The target is the acyl-coenzyme A thioesterase THEM4 from Verrucomicrobiota.

Target sequence: MDPLPNTKNCFACGLSNPGGLQLKMETDGRVVRALFIPRREHAGFSHAVHGGITTTALDEVMAWAIIATTRRPAYSAEFTVRFTRPILLGERTVVTGEVTSNRRNRLFETRGEVRNERGEICASATGKYLALDPGTALTALEDFPPEARDYFTGSSAM

Starting minibinder sequence: GRRFTLFAETDDMSLEITIEREDGKIVVDVTVRTNSPANQRAIKAKVYRLFGGDPNVIVRITFLPR

Predicted structure:
């Protein structure tokens, strides 16, 4: 799988956001995945991650699946998550996302899953996403150049 | 290195944005397809506002008919 760029400030993939997840995503052009290891700051009850944090990881990976598949950024309009197993702080999980429907490059449906190292589903999601207009897509790119430098230097990937 | 490309569109405009590193600088290459001078002015203003003040970023904008 090939790496995807990170932003500066995004709560999910921003590398300069100390309160965020700092997810590093990769793709094969269809599926997007990221290692998700919740930290103490992400706690819900006891030693388990807050469900909202898991939701954020799913949303990010599922939105990036649209970019990886179509090169079109999109925002979430509707999102459904089912939680089936707690995720413990420090537990190594994998978040995956993929597009399940593309209506005229405007409306996308996606699905996502969080799996533990045993391959068991901890959470699953479906979402509906709307393509960004040109002006909003440009604004979204504002966050890339300073913090995405390692991605753009790319020489280590070759 | 790596090249990152995004697309966005409405009924009267399409936009392709490519970001890549070239000769130690970041190149932001924007191709806009529109028949509307107002769209051209708006996109140009926004691109330069977002990227035009950084000496390490080169901005290129191409306007084409739709």
């Amino acid at each position: 799988m090939d790496p995807l760029p990170n932003t500066k400030n995004c709560f999910a993939c921003g590398l300069s956001n100390p309160g965020g997840l700092q997810l590093k995503m990769e793709t094969d052009g269809r599926v997007v995945r990221a290692l998700f290891i919740p930290r103490r700051e992400h706690a819900g009850f006891s030693h388990a991650v807050h469900g909202g944090i898991t939701t954020t990881a799913l949303d990010e990976v599922m939105a990036w699946a649209i970019i990886a598949t179509t090169r079109r950024p999109a925002y979430s309009a509707e999102f459904t998550v089912r939680f089936t197993r707690p995720i413990l702080l420090g537990e190594r999980t994998v978040v995956t996302g993929e597009v399940t429907s593309n209506r005229r490059n405007r409306l996308f449906e996606t699905r996502g899953e969080v799996r533990n190292e045993r391959g068991e589903i901890c959470a699953s999601a479906t979402g509906k996403y709307l393509a960004l207009d040109p002006g909003t897509a440009l604004t979204a790119l504002e966050d890339f150049p300073p913090e995405a430098r390692d991605y753009f230097t790319g020489s280590s990937a070759m | 290195g790596r090249r990152f490309t995004l697309f966005a569109e409405t009924d009267d405009m399409s936009l392709e944005i490519t970001i890549e590193r070239e000769d130690g600088k970041i190149v932001v290459d924007v191709t806009v397809r529109t028949n509307s001078p107002a769209n051209q002015r708006a996109i140009k203003a926004k691109v330069y506002r977002l990227f035009g003040g950084d000496p390490n970023v080169i901005v290129r904008i191409t306007f084409l008919p739709r």

All structures here are predicted, and every change in binding is computed from them rather than measured.

## Trial 1: Arg2Glu/Leu6Ile

The binder's loop residue Arg2 rests on target Pro3, Tyr151 and Gly154, while Leu6, in its first strand, meets target Pro73 and Leu141. With Arg2Glu/Leu6Ile, the design is expected to be a much weaker binder than the start, which remains the incumbent.

Glu2 exchanges its partners for target Thr153, Ile6 adds target Arg71, and binder Ile26 loses target Phe152. The displaced loop may be responsible, though the substitutions are not separated.

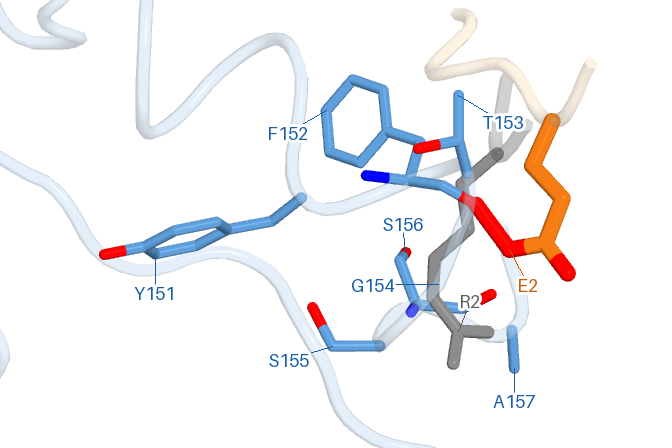
Arg2Glu near target Tyr151, Thr153 and Gly154, with the old side chain gray, the new one orange and target residues blue. Dashes in these pictures mark polar contacts in a single prediction; a bond that most other predictions lack is treated as absent in the text.

## Trial 2: Leu15Phe

Leu15Phe enlarges a second-strand side chain that lies against target Pro134 and Leu138. A much weaker binder is expected. The variant cannot be placed reliably on the target, suggesting that this spot accommodates leucine but not a broad, rigid ring, although both are hydrophobic.

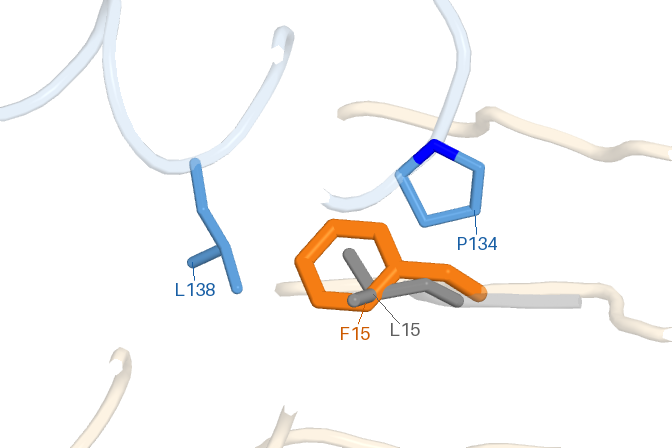
Leu15Phe beside target Pro134 and Leu138.

## Trial 3: Arg3Trp/Ile19Val

Binder Arg3, in the opening loop, only grazes target Tyr151, whereas second-strand Ile19 sits against target Leu141 and Phe152. Arg3Trp/Ile19Val is expected to give a much weaker binder. No dependable complex emerges, so it is unclear whether the bulky tryptophan, the shorter valine or both are at fault.

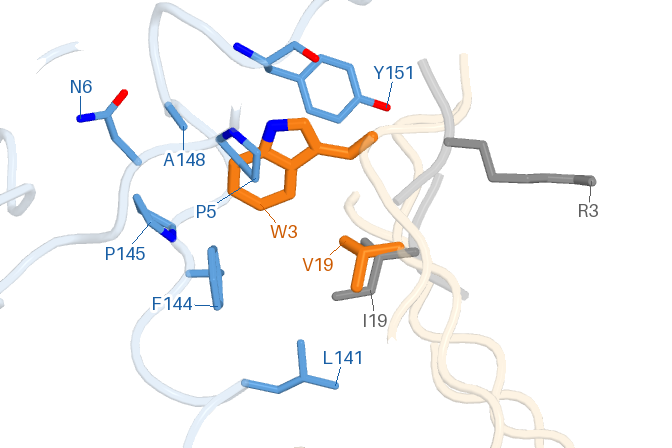
Arg3Trp/Ile19Val with target residues including Pro5, Leu141 and Tyr151.

## Trial 4: Glu9Ile/Leu15Val

Glu9Ile/Leu15Val replaces a first-strand acid paired with target Arg72 and shortens the leucine touching target Pro134 and Leu138. The variant is expected to be a much weaker binder, and its placement is uncertain. Isoleucine cannot form a salt bridge and valine has less reach than leucine, so either could contribute.

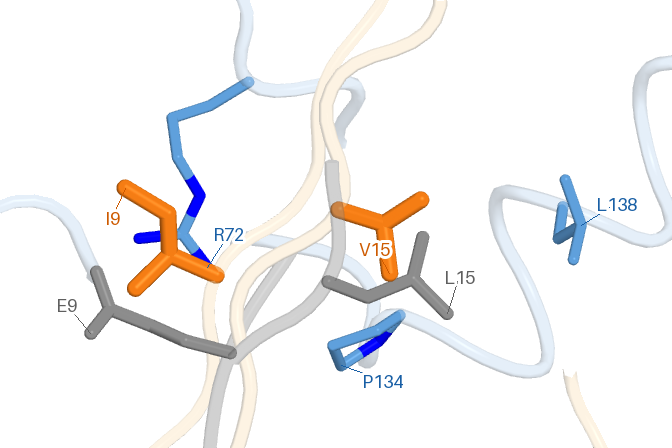
Glu9Ile/Leu15Val with target Arg72, Pro134 and Leu138.

## Trial 5: Gly1Trp/Arg2Leu

At the binder's N-terminus, Gly1 brushes target Phe152 and Gly154, and Arg2 contacts target Pro3, Tyr151 and Gly154. The expectation for Gly1Trp/Arg2Leu is a much weaker binder. There is no trustworthy arrangement to inspect, but two large hydrophobic residues may suit this loop less well than flexible glycine and charged arginine.

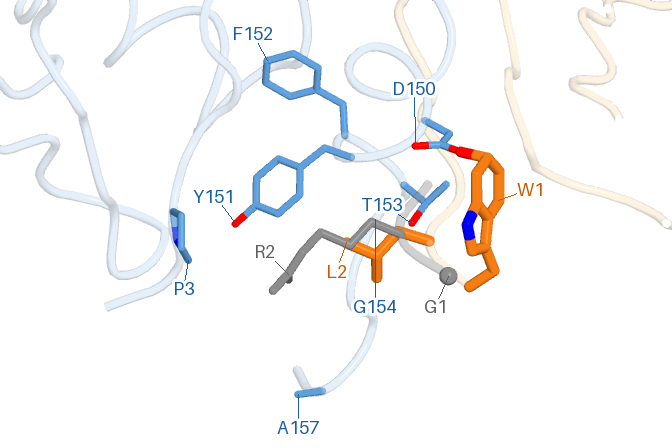
Gly1Trp/Arg2Leu near target Pro3, Tyr151, Phe152 and Gly154.

## Trial 6: Lys46Arg

Lys46, in the binder's helix, lies along target Gly135 and Leu138, hydrogen-bonding to the Gly135 backbone and to target Thr139. Lys46Arg, which preserves the charge, is expected to make a weaker binder.

Arg46 keeps all these interactions. Elsewhere, binder Ile26 gains target Pro146, while binder Arg21 and Phe51 lose target Thr153 and Glu142, respectively. The larger guanidinium group may shift the binder, but the local contacts do not explain the result.

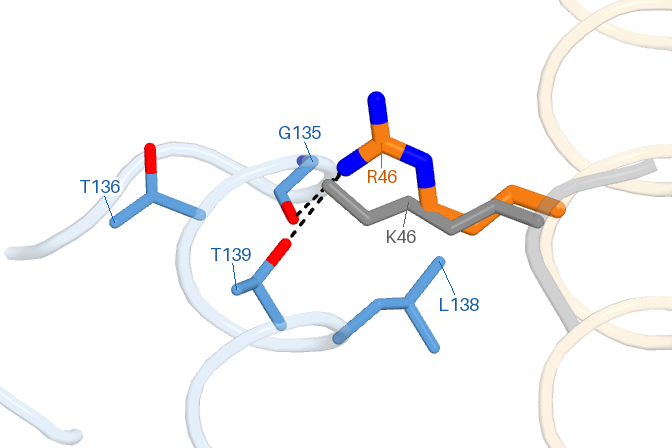
Lys46Arg beside target Gly135, Leu138 and Thr139.

## Trial 7: Arg2Leu/Phe51Tyr

Arg2Leu/Phe51Tyr changes the loop arginine on target Pro3, Tyr151 and Gly154, and adds a hydroxyl to a helix residue touching target Leu141, Glu142 and Pro145. This design is expected to be a much weaker binder.

Leu2 contacts target Phe152 and Gly154, with a backbone hydrogen bond to the former. Tyr51 trades its packing for a hydrogen bond to the backbone of target Leu141. Binder Thr10 gains target Asp133, but binder Arg21 and Ile26 leave Phe152. The new bonds apparently do not repay the lost packing.

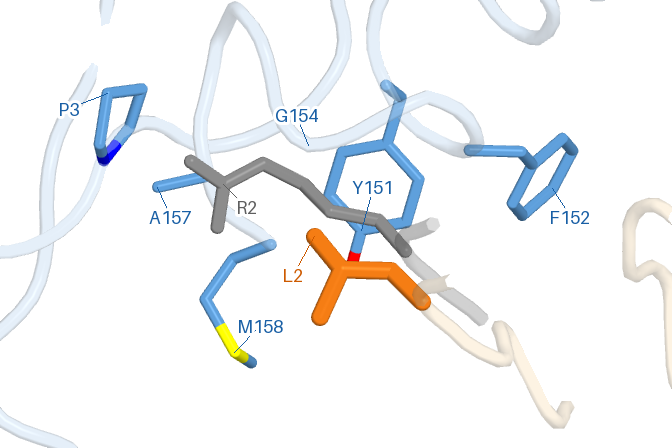
Arg2Leu near target Pro3, Tyr151, Phe152 and Gly154.

## Trial 8: Thr5Asn/Glu20Asp

Binder Thr5, in the first strand, skims target Arg71, and Glu20, in the second, skims target Phe152. Thr5Asn/Glu20Asp is expected to yield a much weaker binder. No reliable pose is found, which such marginal contacts do not explain. Asparagine and aspartate are both poor strand formers, so the binder's own sheet may suffer.

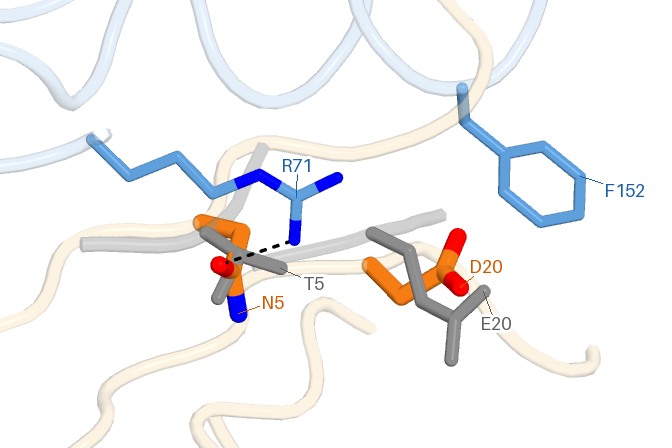
Thr5Asn/Glu20Asp with target Arg71 and Phe152.

## Trial 9: Phe4Asn/Leu15Tyr

The binder's first-strand Phe4 nestles among target Pro5, Trp64, Ile67, Phe144 and Phe152, while its Leu15 meets target Pro134 and Leu138. Phe4Asn/Leu15Tyr is expected to be a much weaker binder, with no convincing placement. Small, polar asparagine probably leaves the hydrophobic pocket unfilled, though a ring at position 15 was enough to do harm in trial 2.

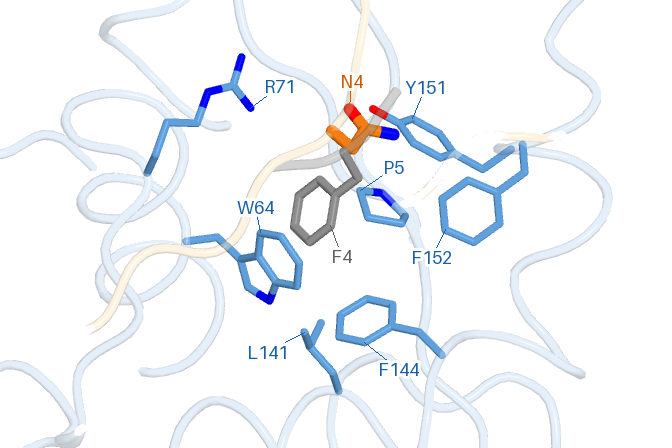
Phe4Asn, laid onto the earlier design's pose, among target Pro5, Trp64, Phe144 and Phe152.

## Trial 10: Phe4Tyr/Leu50Asn

Phe4Tyr/Leu50Asn alters the same pocket residue and a helix leucine that touches target Leu138 and Glu142. A weaker binder is expected.

Tyr4 retains target Pro5, Trp64 and Phe152 but loses Ile67 and Phe144. Asn50 stays on Glu142 and hydrogen-bonds to the Leu138 backbone. Binder Lys46 loses its bond to target Gly135, and binder Phe51 leaves Glu142. Added polarity at two largely hydrophobic sites is a plausible cost.

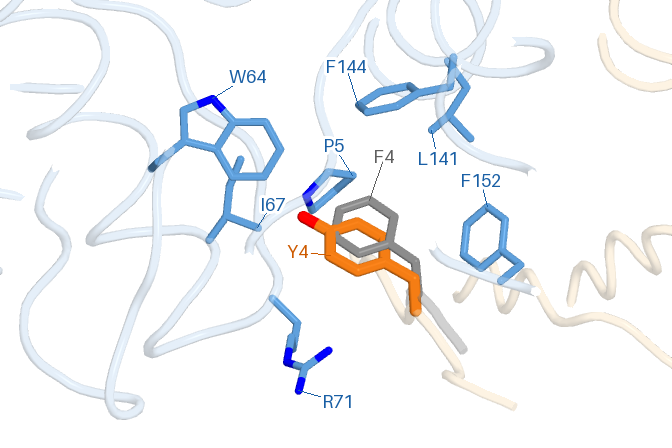
Phe4Tyr among target Pro5, Trp64, Ile67, Phe144 and Phe152.

## Trial 11: Thr5Glu/Glu20Asp

Thr5Glu/Glu20Asp changes the two strand residues that lightly touch target Arg71 and Phe152. The result is expected to be a weaker binder.

Glu5 now lies against Arg71 and forms a salt bridge, while Asp20 remains peripheral. Binder Phe4 gains target Tyr151, but binder Phe7, Arg21 and Phe51 lose packing with target Arg71, Phe152 and Glu142, respectively. The bridge may draw Arg71 away from Phe7, or Asp20, shared with trial 8, may unsettle the sheet.

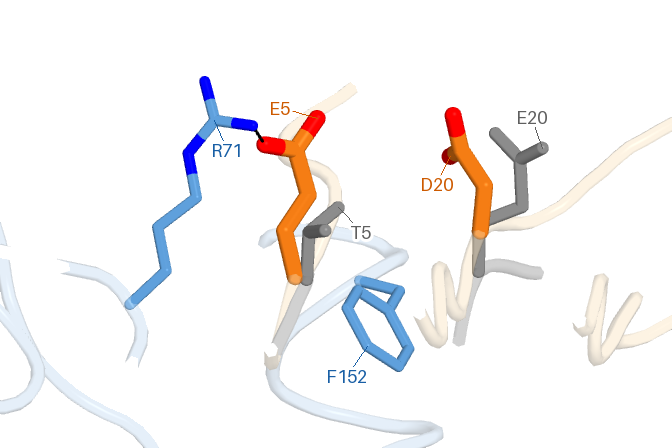
Thr5Glu/Glu20Asp with target Arg71 and Phe152.

## Trial 12: Ile17Val

Ile17Val removes one carbon from a second-strand residue in contact with target Leu138 and Leu141. The variant is expected to be a stronger binder and becomes the incumbent.

Val17 keeps only Leu141, so added contact is not the explanation. Valine preserves the branching that favors strands, and its smaller size may let the sheet settle more comfortably against the target helix.

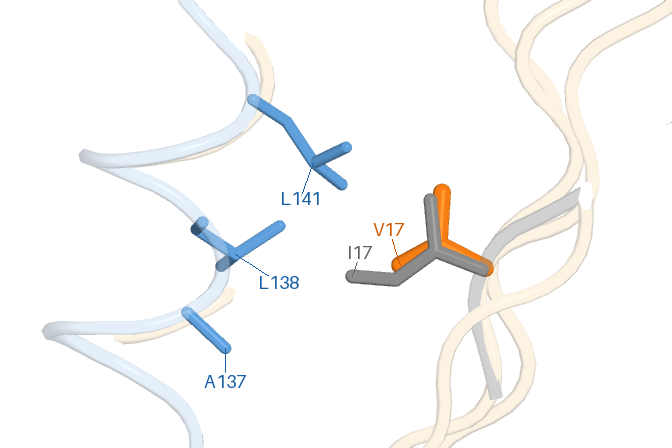
Ile17Val beside target Ala137, Leu138 and Leu141.

## Trial 13: Gly1Ile/Ala8Glu

In the incumbent, Gly1 makes a backbone hydrogen bond with target Gly154, and first-strand Ala8 sits against target Pro134. Gly1Ile/Ala8Glu is expected to produce a much weaker binder. The complex is too uncertain to interpret. A long, charged glutamate may fit poorly against the proline, and isoleucine may restrict the terminus.

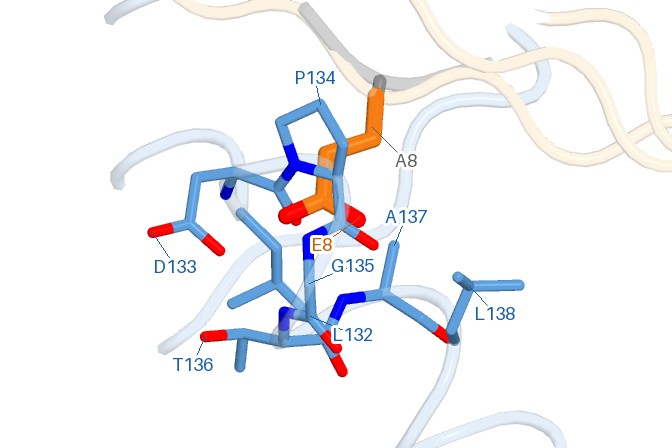
Ala8Glu, laid onto the earlier design's pose, near target Asp133, Pro134 and Ala137.

## Trial 14: Glu9Asp/Phe51Arg

Binder Glu9 pairs with target Arg72, and helix residue Phe51 now rests on target Leu141 and Pro145. With Glu9Asp/Phe51Arg, a stronger binder is expected, and both substitutions join Val17 in the incumbent.

Asp9 keeps the salt bridge, while Arg51 has no persistent target partner. Binder Arg49 gains a salt bridge to target Glu142, and binder Ile26 and Ile43 reach target Arg149 and Pro134, respectively. Binder Lys46 loses its bond to target Gly135, and binder Leu50 leaves target Leu138. The benefit may come from a resettled helix, though neither substitution can be credited alone.

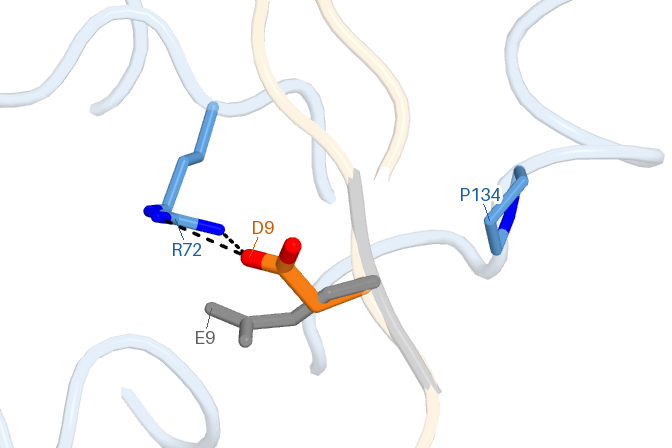
Glu9Asp with target Arg72 and Pro134.

## Trial 15: Thr5Ile/Arg21Pro

Binder Thr5 grazes target Arg71, and second-strand Arg21 lies on target Phe152 and Thr153. Thr5Ile/Arg21Pro is expected to be a stronger binder, and both substitutions are carried forward.

Ile5 still only grazes Arg71 and Pro21 keeps just Phe152, so the contacts do not explain the gain. Isoleucine may support the strand, and proline may stiffen the chain. Removing a positive charge that sat near target Arg149 in the starting design could also help.

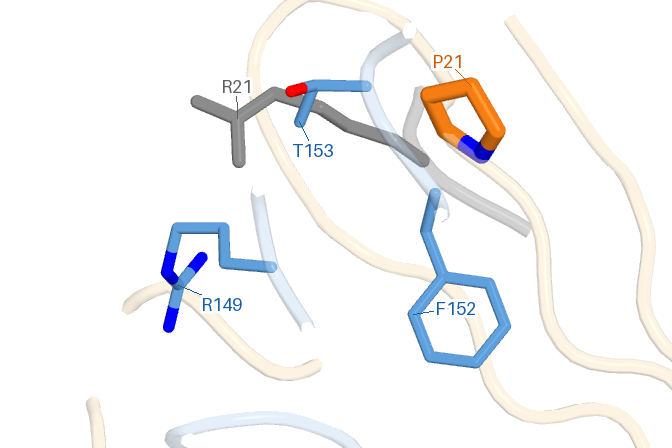
Arg21Pro near target Arg149, Phe152 and Thr153.

## Trial 16: Arg2Pro

The incumbent's Arg2 touches target Pro3 and Tyr151 and shares a backbone hydrogen bond with target Phe152. Arg2Pro is expected to give a weaker binder.

Pro2 merely rests against Phe152. Binder Ile5 gains packing with target Arg71, while binder Leu6 and Val57 lose target Pro73 and Pro145, respectively. Proline lacks both arginine's reach and a backbone NH, which probably accounts for the lost loop interactions.

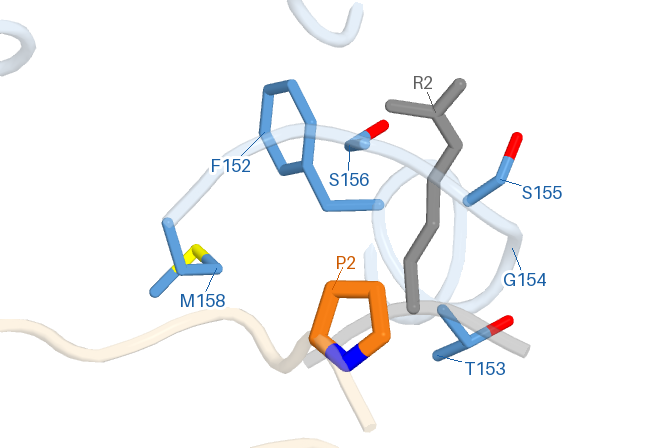
Arg2Pro, with the old binder laid onto the new pose, near target Phe152, Thr153 and Gly154.

## Trial 17: Phe7Leu/Lys46Thr

In the binder's first strand, Phe7 lies against target Arg71 and Arg72, with a backbone hydrogen bond to Arg71. In its helix, Lys46 touches target Gly135 and Leu138 and bonds to Thr139. Phe7Leu/Lys46Thr is expected to be a much weaker binder, and the incumbent stays.

No credible pose results. Leucine lacks a flat ring to lay against the arginines, and threonine may be too short to reach Thr139.

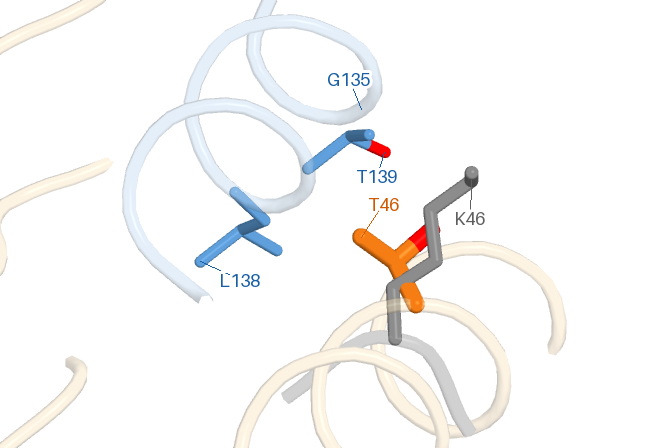
Lys46Thr, laid onto the earlier design's pose, beside target Gly135, Leu138 and Thr139.

## The resulting design

The best design comes from trial 15 and carries Thr5Ile/Glu9Asp/Ile17Val/Arg21Pro/Phe51Arg. It is expected to be a much stronger binder than the start, and its interface is predicted with confidence.

Final sequence: GRRFILFADTDDMSLEVTIEPEDGKIVVDVTVRTNSPANQRAIKAKVYRLRGGDPNVIVRITFLPR

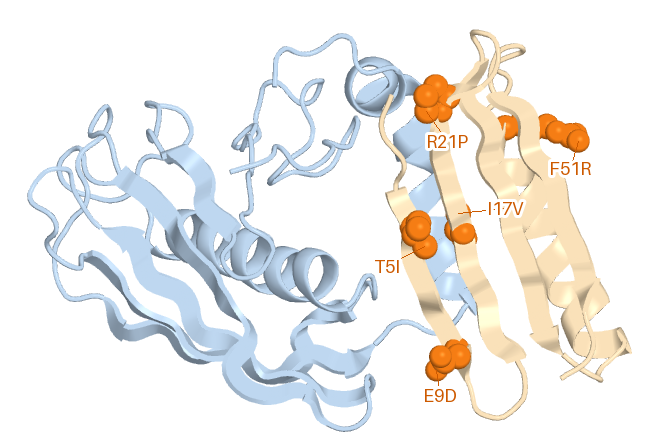
The whole final complex, with the target pale blue, the binder pale orange and side chains that differ from the start as orange spheres.

## What the predictions favor

The predictions favor a closely fitted hydrophobic face. Binder Phe4 sits among target Pro5, Trp64, Ile67 and Phe152, and binder Leu6 and Phe7 follow the target loop from Arg71 to Pro73. Binder Ala8, Leu15, Val17, Ile43, Val47 and Leu50 cover the target helix bearing Pro134, Leu138 and Leu141. Single substitutions favor modest size here: leucine over phenylalanine at 15, and valine over isoleucine at 17.

Around that face, the binder fares better with arginine than proline at 2, and with lysine than arginine at 46. Its Asp9, Asp11 and Asp54 pair with target Arg72, Arg106 and Arg149, though of these only position 9 was varied. Binder Ile5, Asp9, Pro21 and Arg51 are supported only as parts of paired substitutions.

The predictions argue against rings at binder position 15 and against replacing Arg2. With less certainty, because the changes came in pairs, they also disfavor polar residues at 4 and 50, a charge at 8, loss of the acid at 9, aspartate at 20, and shorter side chains at 7, 19 and 46. A new hydrogen bond or salt bridge does not ensure stronger predicted binding when existing packing is lost along the way.